Tuning a minibinder against a Streptomyces secreted protein

The target is a putative secreted protein from Streptomyces: MAAATATAASADAPKGGAQIQSCYGSAKNYKAVGDGSTAIWPAGTAWARTTSNCADINIKVNYNRHVKVCYRHGCGDYQYAKAGEWKVIGNNVPNGWEFYLEFSGGNDGTGKVAY

The starting design is an 87-residue minibinder: MKVIIVDEQEPKKFLEGGEIKDFIPVEVLVKAKKRLTRINVGAEIDKNVSEEEARERALRKALKKLNKTIKKPRKELGVEEVEIEIR

The two are predicted to dock like this:
Amino acid sequence: MAAATATAASADAPKGGAQIQSCYGSAKNYKAVGDGSTAIWPAGTAWARTTSNCADINIKVNYNRHVKVCYRHGCGDYQYAKAGEWKVIGNNVPNGWEFYLEFSGGNDGTGKVAY
Amino acid sequence: MKVIIVDEQEPKKFLEGGEIKDFIPVEVLVKAKKRLTRINVGAEIDKNVSEEEARERALRKALKKLNKTIKKPRKELGVEEVEIEIR
């Protein structure tokens, strides 16, 4: 048994890379309701909270859309998300952190979000 | 139009640039008809900025954003009155 064979399991595990399917597998469907200017998710004044399922906040929009992540101390910049593609919109966010999403434009939006 | 300013929040930690920092957060909720606009800002506490000073800075940031936020919706929605509540 070559030592290189043993490294495949141990070398990649600490980074969480082998767990990307469990992150996306934890995804929730979202519906952001628009108000004529922007749309937000979760609805109202609610906060989502990051989990150990993902190292990042990830989104897969159903339509091309600009989105930003908002925290209690401020929001990040709008980022362009292409429909049908997973995109990291909050990089390396500690577990248990509160956030909501704000979408540019007043139309409703749907997709999947993993956090 | 109803505006709720939440300014009595405790300091919160946030990871910024690889460093954990303390912030005083302020949230403003603007409700007009069916619209809800959320404004979330914060100001950092450090050795040169006390918690009290940071709260004042965060409130000033929040009010500046509020002013910009309510000008356009008031005209578009025909809103003539603004009710303000501080929590």

The site spans strands and loops of the target. Binder strand 4 runs past target D35, G44 to W47, Y100, R72 and H73. Binder strands 2 and 3 add contacts with target T45, R72, H73 and W97. Every structure and outcome here is a prediction, with no measurement behind it.

Step 1. What does E16D do to predicted affinity? Result: It leaves it about the same. The mutation shortens an acidic side chain on binder strand 2, and neither version makes steady contact with the target. The starting design stays.

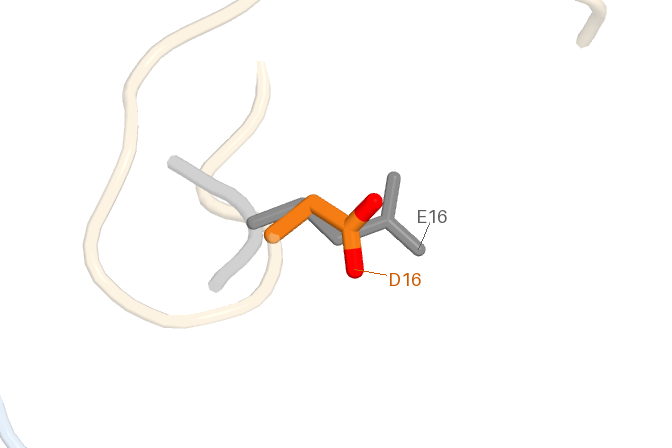
E16D, with no target residue near enough to draw; close-ups show old side chains in gray, new ones in orange and target residues in blue. Each close-up shows one of several predicted models, with close polar atoms joined by dashes; the discussion ignores those that don't recur across predictions.

Step 2. How does Q9H affect binding? Result: Modelled binding is essentially unchanged, and the mutation is dropped. The glutamine, in a binder loop, only grazes target R72, and histidine finds no lasting partner. Binder F14 picks up contact with that arginine, without evident benefit.

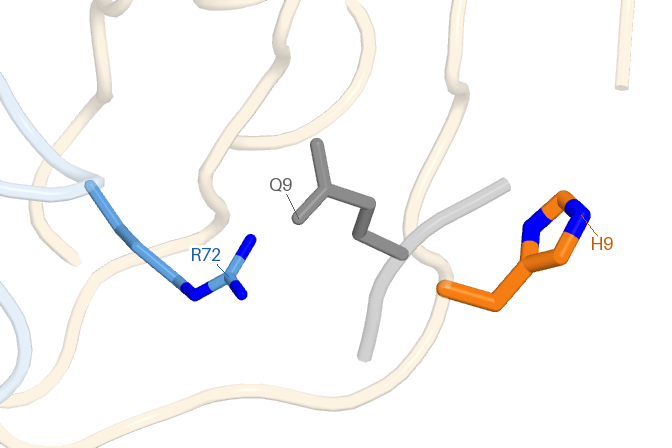
Q9H beside target R72.

Step 3. Does L15S outperform the best design so far? Result: No, the two are predicted to be on par, so leucine stays. On binder strand 2 it rests against target W97, whereas the small, polar serine just brushes target P94 and W97. That hydrophobic contact appears dispensable.

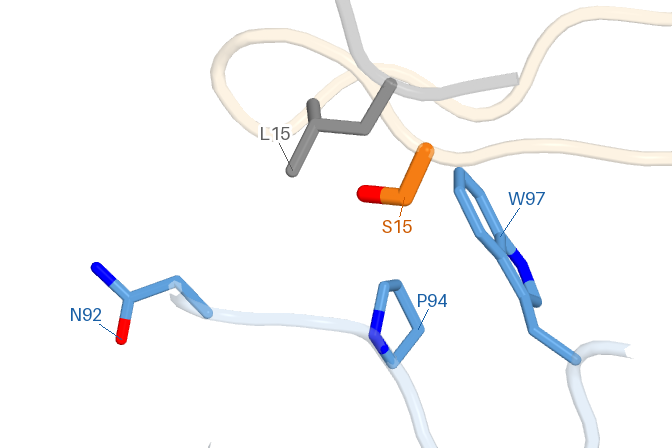
L15S with target N92, P94 and W97.

Step 4. Does F14V/F23T/L29M push predicted affinity up or down? Result: Neither, it seems, and the set is not kept. Shrinking the aromatic side chains on binder strands 2 and 3 costs position 14 its contact with target W97 and leaves position 23 hardly reaching target H73. Binder M29 still meets target T45. A new salt bridge between binder E27 and target R72 may offset the lost packing.

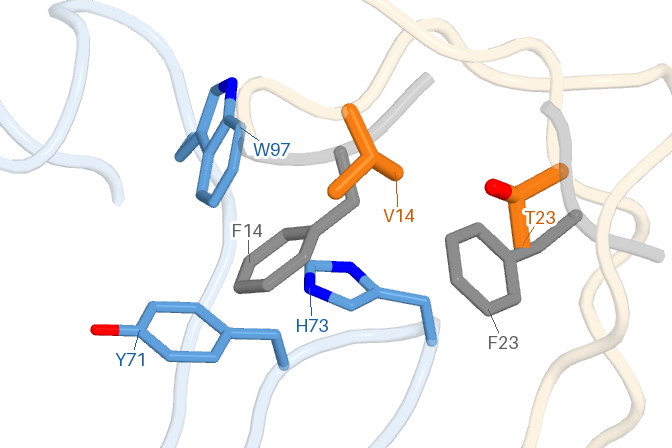
F14V and F23T with target Y71, H73 and W97.

Step 5. Is N40M beneficial for engaging the target? Result: No, it is predicted to be strongly detrimental and is discarded. On binder strand 4, N40 lies against target W47 and R72 and hydrogen-bonds to target Y100. With methionine, the binder cannot be placed reliably. The longer, nonpolar side chain lacks the amide, so the hydrogen bond, the compact fit or both probably matter.

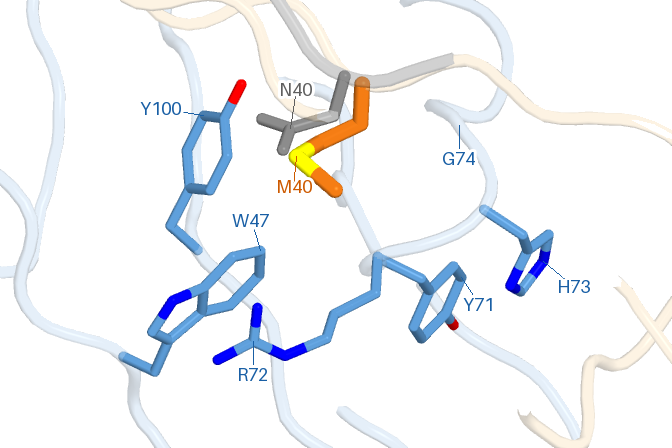
N40M among target W47, R72, H73 and Y100.

Step 6. Is L15K/N40Q/G42L a better binder than the best design so far? Result: No, it is expected to be far poorer and is set aside. Its position on the target is uncertain. Glutamine lengthens the amide side chain that reaches target Y100, and leucine adds bulk where binder G42 makes a backbone hydrogen bond with target H73. Either could disturb strand 4, though their effects cannot be separated from placing lysine near target W97.

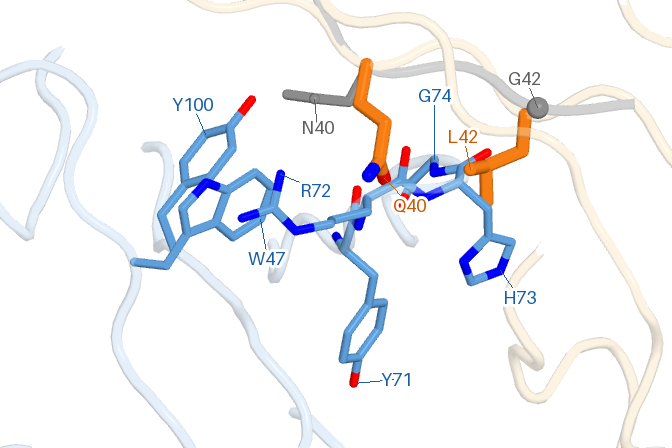
N40Q and G42L, laid onto the earlier design's pose, with target W47, R72, H73 and Y100.

Step 7. What does F14Y/L15V/N40S do to predicted affinity? Result: It reduces it, and the starting design remains. No dependable binding arrangement emerges. Serine may be too short to replace binder N40 against target Y100, but the other mutations alter two residues touching target W97, so the cause stays open.

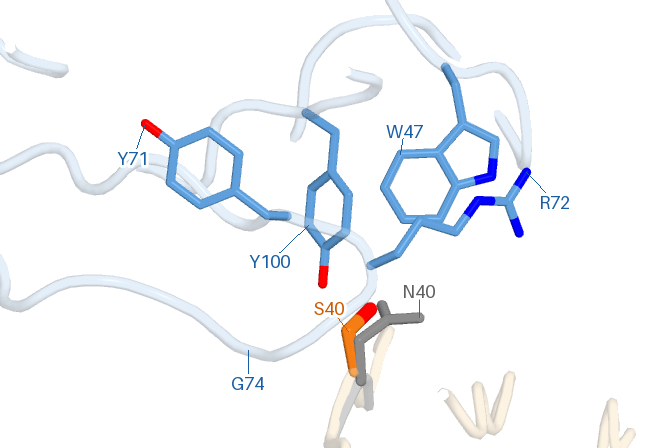
N40S with target W47, R72 and Y100.

Step 8. How does E16D/G17E/P73L affect binding? Result: It enhances modelled binding, and all three mutations carry forward. They sit in binder strand 2, a loop and helix 1, and none steadily touches the target before or after. Elsewhere, binder L15 gains contact with target P94, and binder R35 with target S37. The effect may be indirect, and since E16D alone is neutral, it probably involves at least one of the other two.

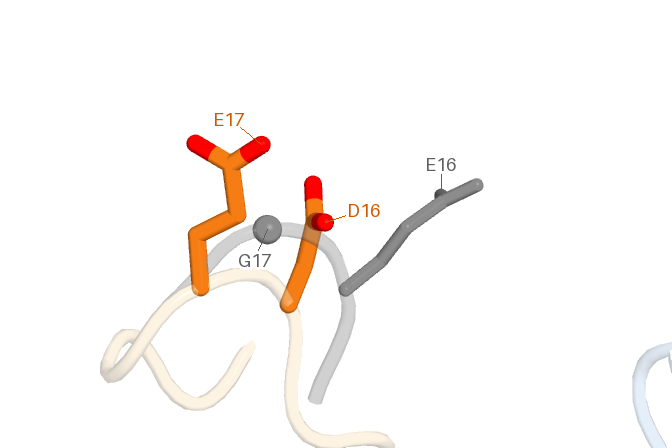
E16D and G17E, with no target residue near enough to draw.

Step 9. Does P25V outperform the best design so far? Result: Yes, it is predicted to bind better and is kept. Proline on binder strand 3 only skims target R72, while valine settles against both R72 and H73. Valine also suits a strand better, which may help. Meanwhile, binder K12 gains a salt bridge to target E98, and binder F23 loses contact with target R72.

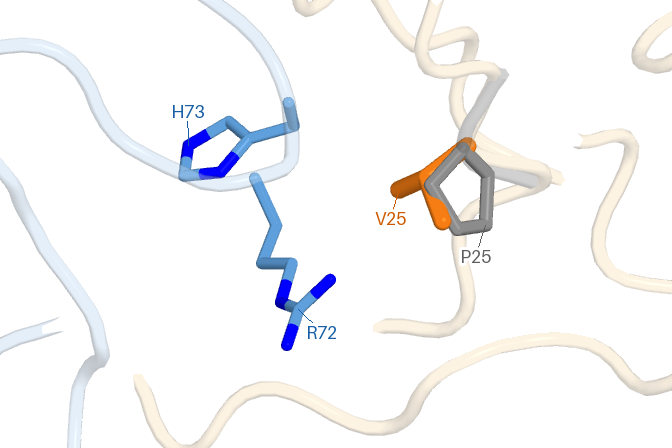
P25V with target R72 and H73.

Step 10. Does D16N/L36Y/V41I push predicted affinity up or down? Result: Sharply down, so the set is dropped. Beforehand, binder L36 lies against target G44, binder V41 grazes target R72 to G74, and binder D16 brushes target P94 and W97. The variant has no trustworthy placement. Larger side chains at 36 and 41 might crowd strand 4 against the target's loops, but no single mutation can be blamed.

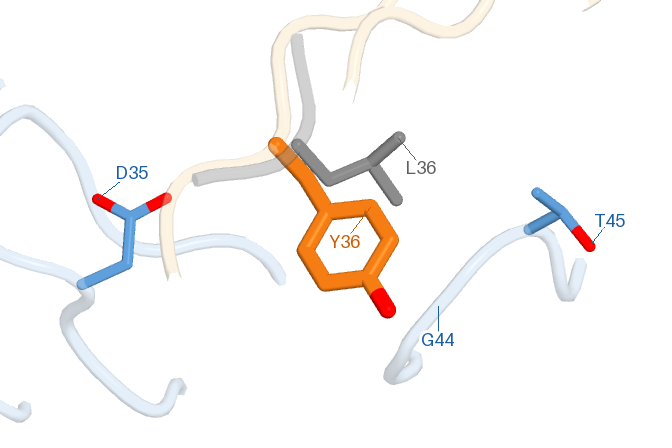
L36Y with target D35, G44 and T45.

Step 11. Is K12F/F14L/L29I beneficial for engaging the target? Result: Yes, computed binding improves, making this the best design so far. On binder strand 2, F12 keeps lysine's contact with target R72 and removes a positive charge beside it, at the price of the salt bridge to target E98. Binder L14 holds target H73 and W97 but gives up R72, and binder I29 still meets target T45. Relief of charge repulsion is plausible, though the three mutations are only tested together.

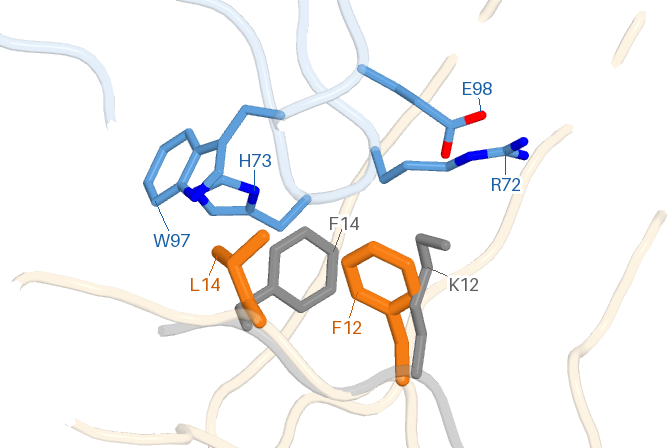
F14L and K12F with target R72, H73, W97 and E98.

Step 12. Is V25L/R38Q/V41T a better binder than the best design so far? Result: No, it is predicted to be much poorer and is discarded. On binder strand 4, R38 lies along target I40, T45 and Y100 and hydrogen-bonds to the backbone of target G44, T45 and A46. The shorter, neutral glutamine is unlikely to reproduce that network. However, the variant cannot be placed with confidence, and the mutations at 25 and 41, near target R72 and H73, may contribute.

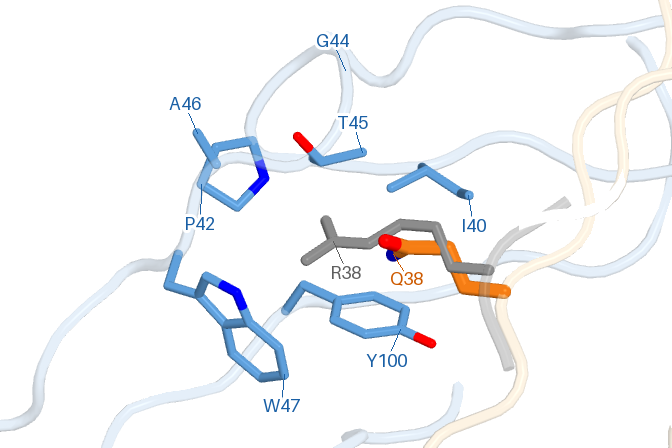
R38Q with target I40, G44, T45, A46 and Y100.

Step 13. What does I4V do to predicted affinity? Result: It leaves it largely alone and is not adopted. The mutation trims one carbon from a side chain on binder strand 1, where neither residue has steady contact with the target.

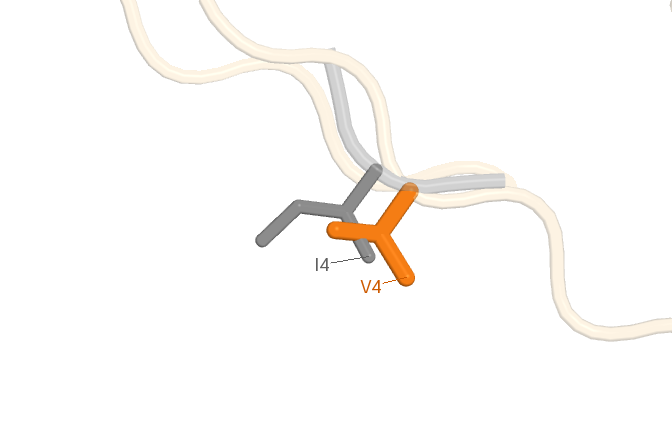
I4V, with no target residue near enough to draw.

Step 14. How does F12L/F23I/R38L affect binding? Result: It severely impairs modelled binding and is dropped. No reliable complex emerges. Leucine at binder position 38 has no side-chain donors for the backbone of target G44 to A46, a likely cost. The binder also loses the rings resting on target R72 and H73, so the arginine's share is unresolved.

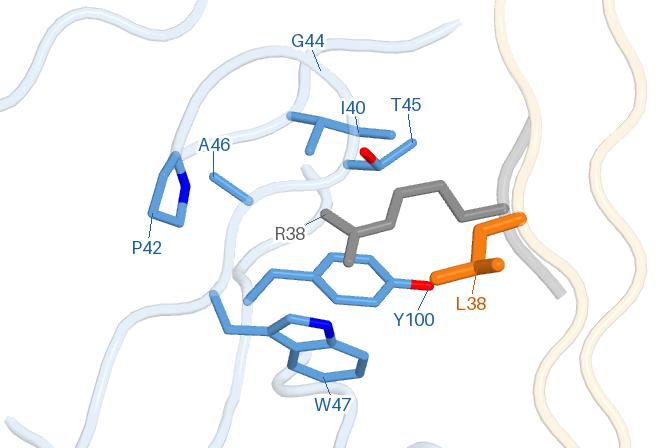
R38L, laid onto the earlier design's pose, with target I40, G44, T45, A46 and Y100.

Step 15. Does L15K outperform the best design so far? Result: No, predicted binding is on par, and leucine stays. Binder position 15 now hydrogen-bonds to target W97 through its backbone, which lysine does too. This hints that the loss in step 6 comes from the strand 4 mutations, although the surrounding design differs.

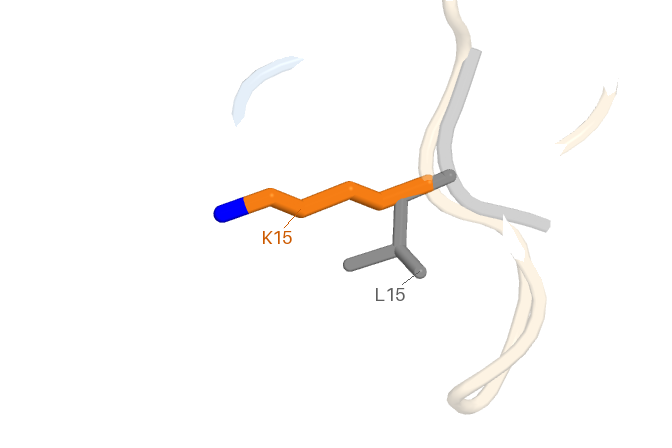
L15K, with no target residue near enough to draw.

Step 16. Does D46T push predicted affinity up or down? Result: Neither direction, it seems, so it is left out. Threonine removes a negative charge from a binder loop, at a position with no lasting target contact either way.

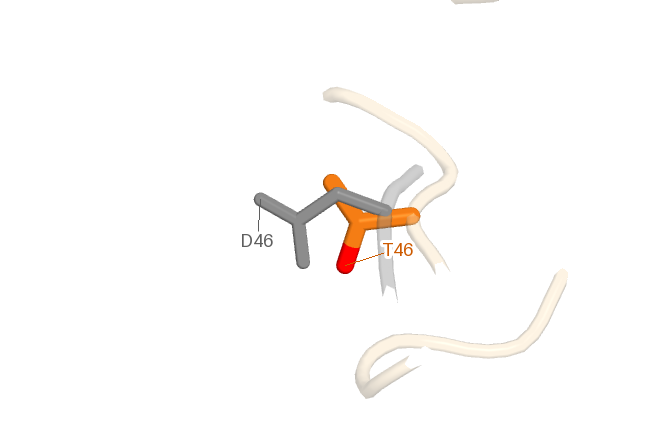
D46T, with no target residue near enough to draw.

Step 17. Is L15V/E17G/V25P beneficial for engaging the target? Result: No, it is predicted to be highly detrimental and is discarded. Binder position 15 loses its backbone hydrogen bond to target W97, position 17 its light touch on target N92, and position 25 its packing against target R72 and H73. Binder D16 also lets go of target W97, and binder K72 of target S37, while binder Q9 gains a hydrogen bond to target R72. Undoing step 9 probably explains part of the drop.

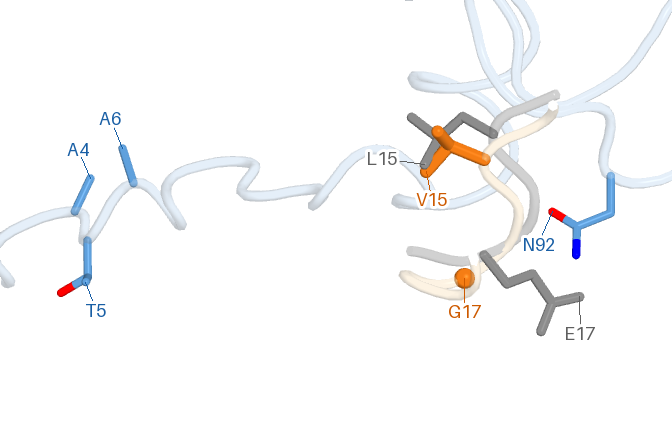
L15V and E17G with target A4, T5, A6 and N92.

The overall best design comes from step 11. It carries K12F/F14L/E16D/G17E/P25V/L29I/P73L and is predicted to bind far better than the start, with a confidently modelled interface.

Its sequence is: MKVIIVDEQEPFKLLDEGEIKDFIVVEVIVKAKKRLTRINVGAEIDKNVSEEEARERALRKALKKLNKTIKKLRKELGVEEVEIEIR

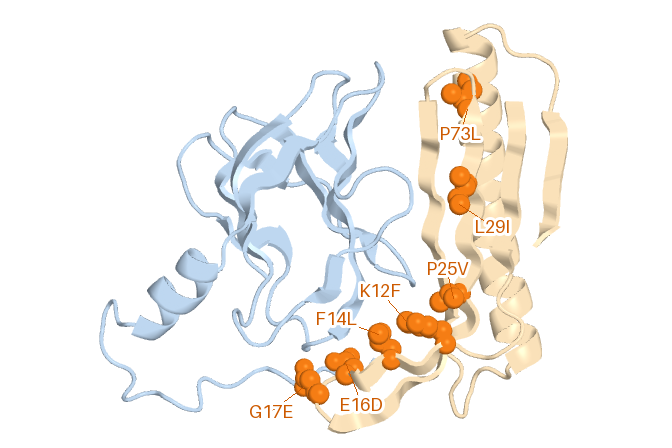
The final complex, with the target in pale blue, the binder in pale orange and side chains that differ from the start as orange spheres.

What does this target want from a binder? The predictions favor precise polar contacts along binder strand 4: arginine at 38 for the backbone of target G44 to A46, asparagine at 40 for target Y100, and glycine at 42 pairing with the backbone of target H73. Leucine at 36 covers target G44. Of these binder positions, only 40 is tested alone.

On binder strands 2 and 3, the predictions favor uncharged, hydrophobic side chains around target R72, H73 and W97. Binder F12, L14, F23 and V25 supply them, with the clearest evidence for valine at 25, while binder I29 covers target T45. Binder position 15 tolerates serine or lysine, and in the final design it contributes through its backbone.

The predictions argue against proline at binder position 25 and against replacing binder N40. With less certainty, because those mutations come in groups, they also argue against replacing binder R38 or adding bulk at positions 36, 41 and 42.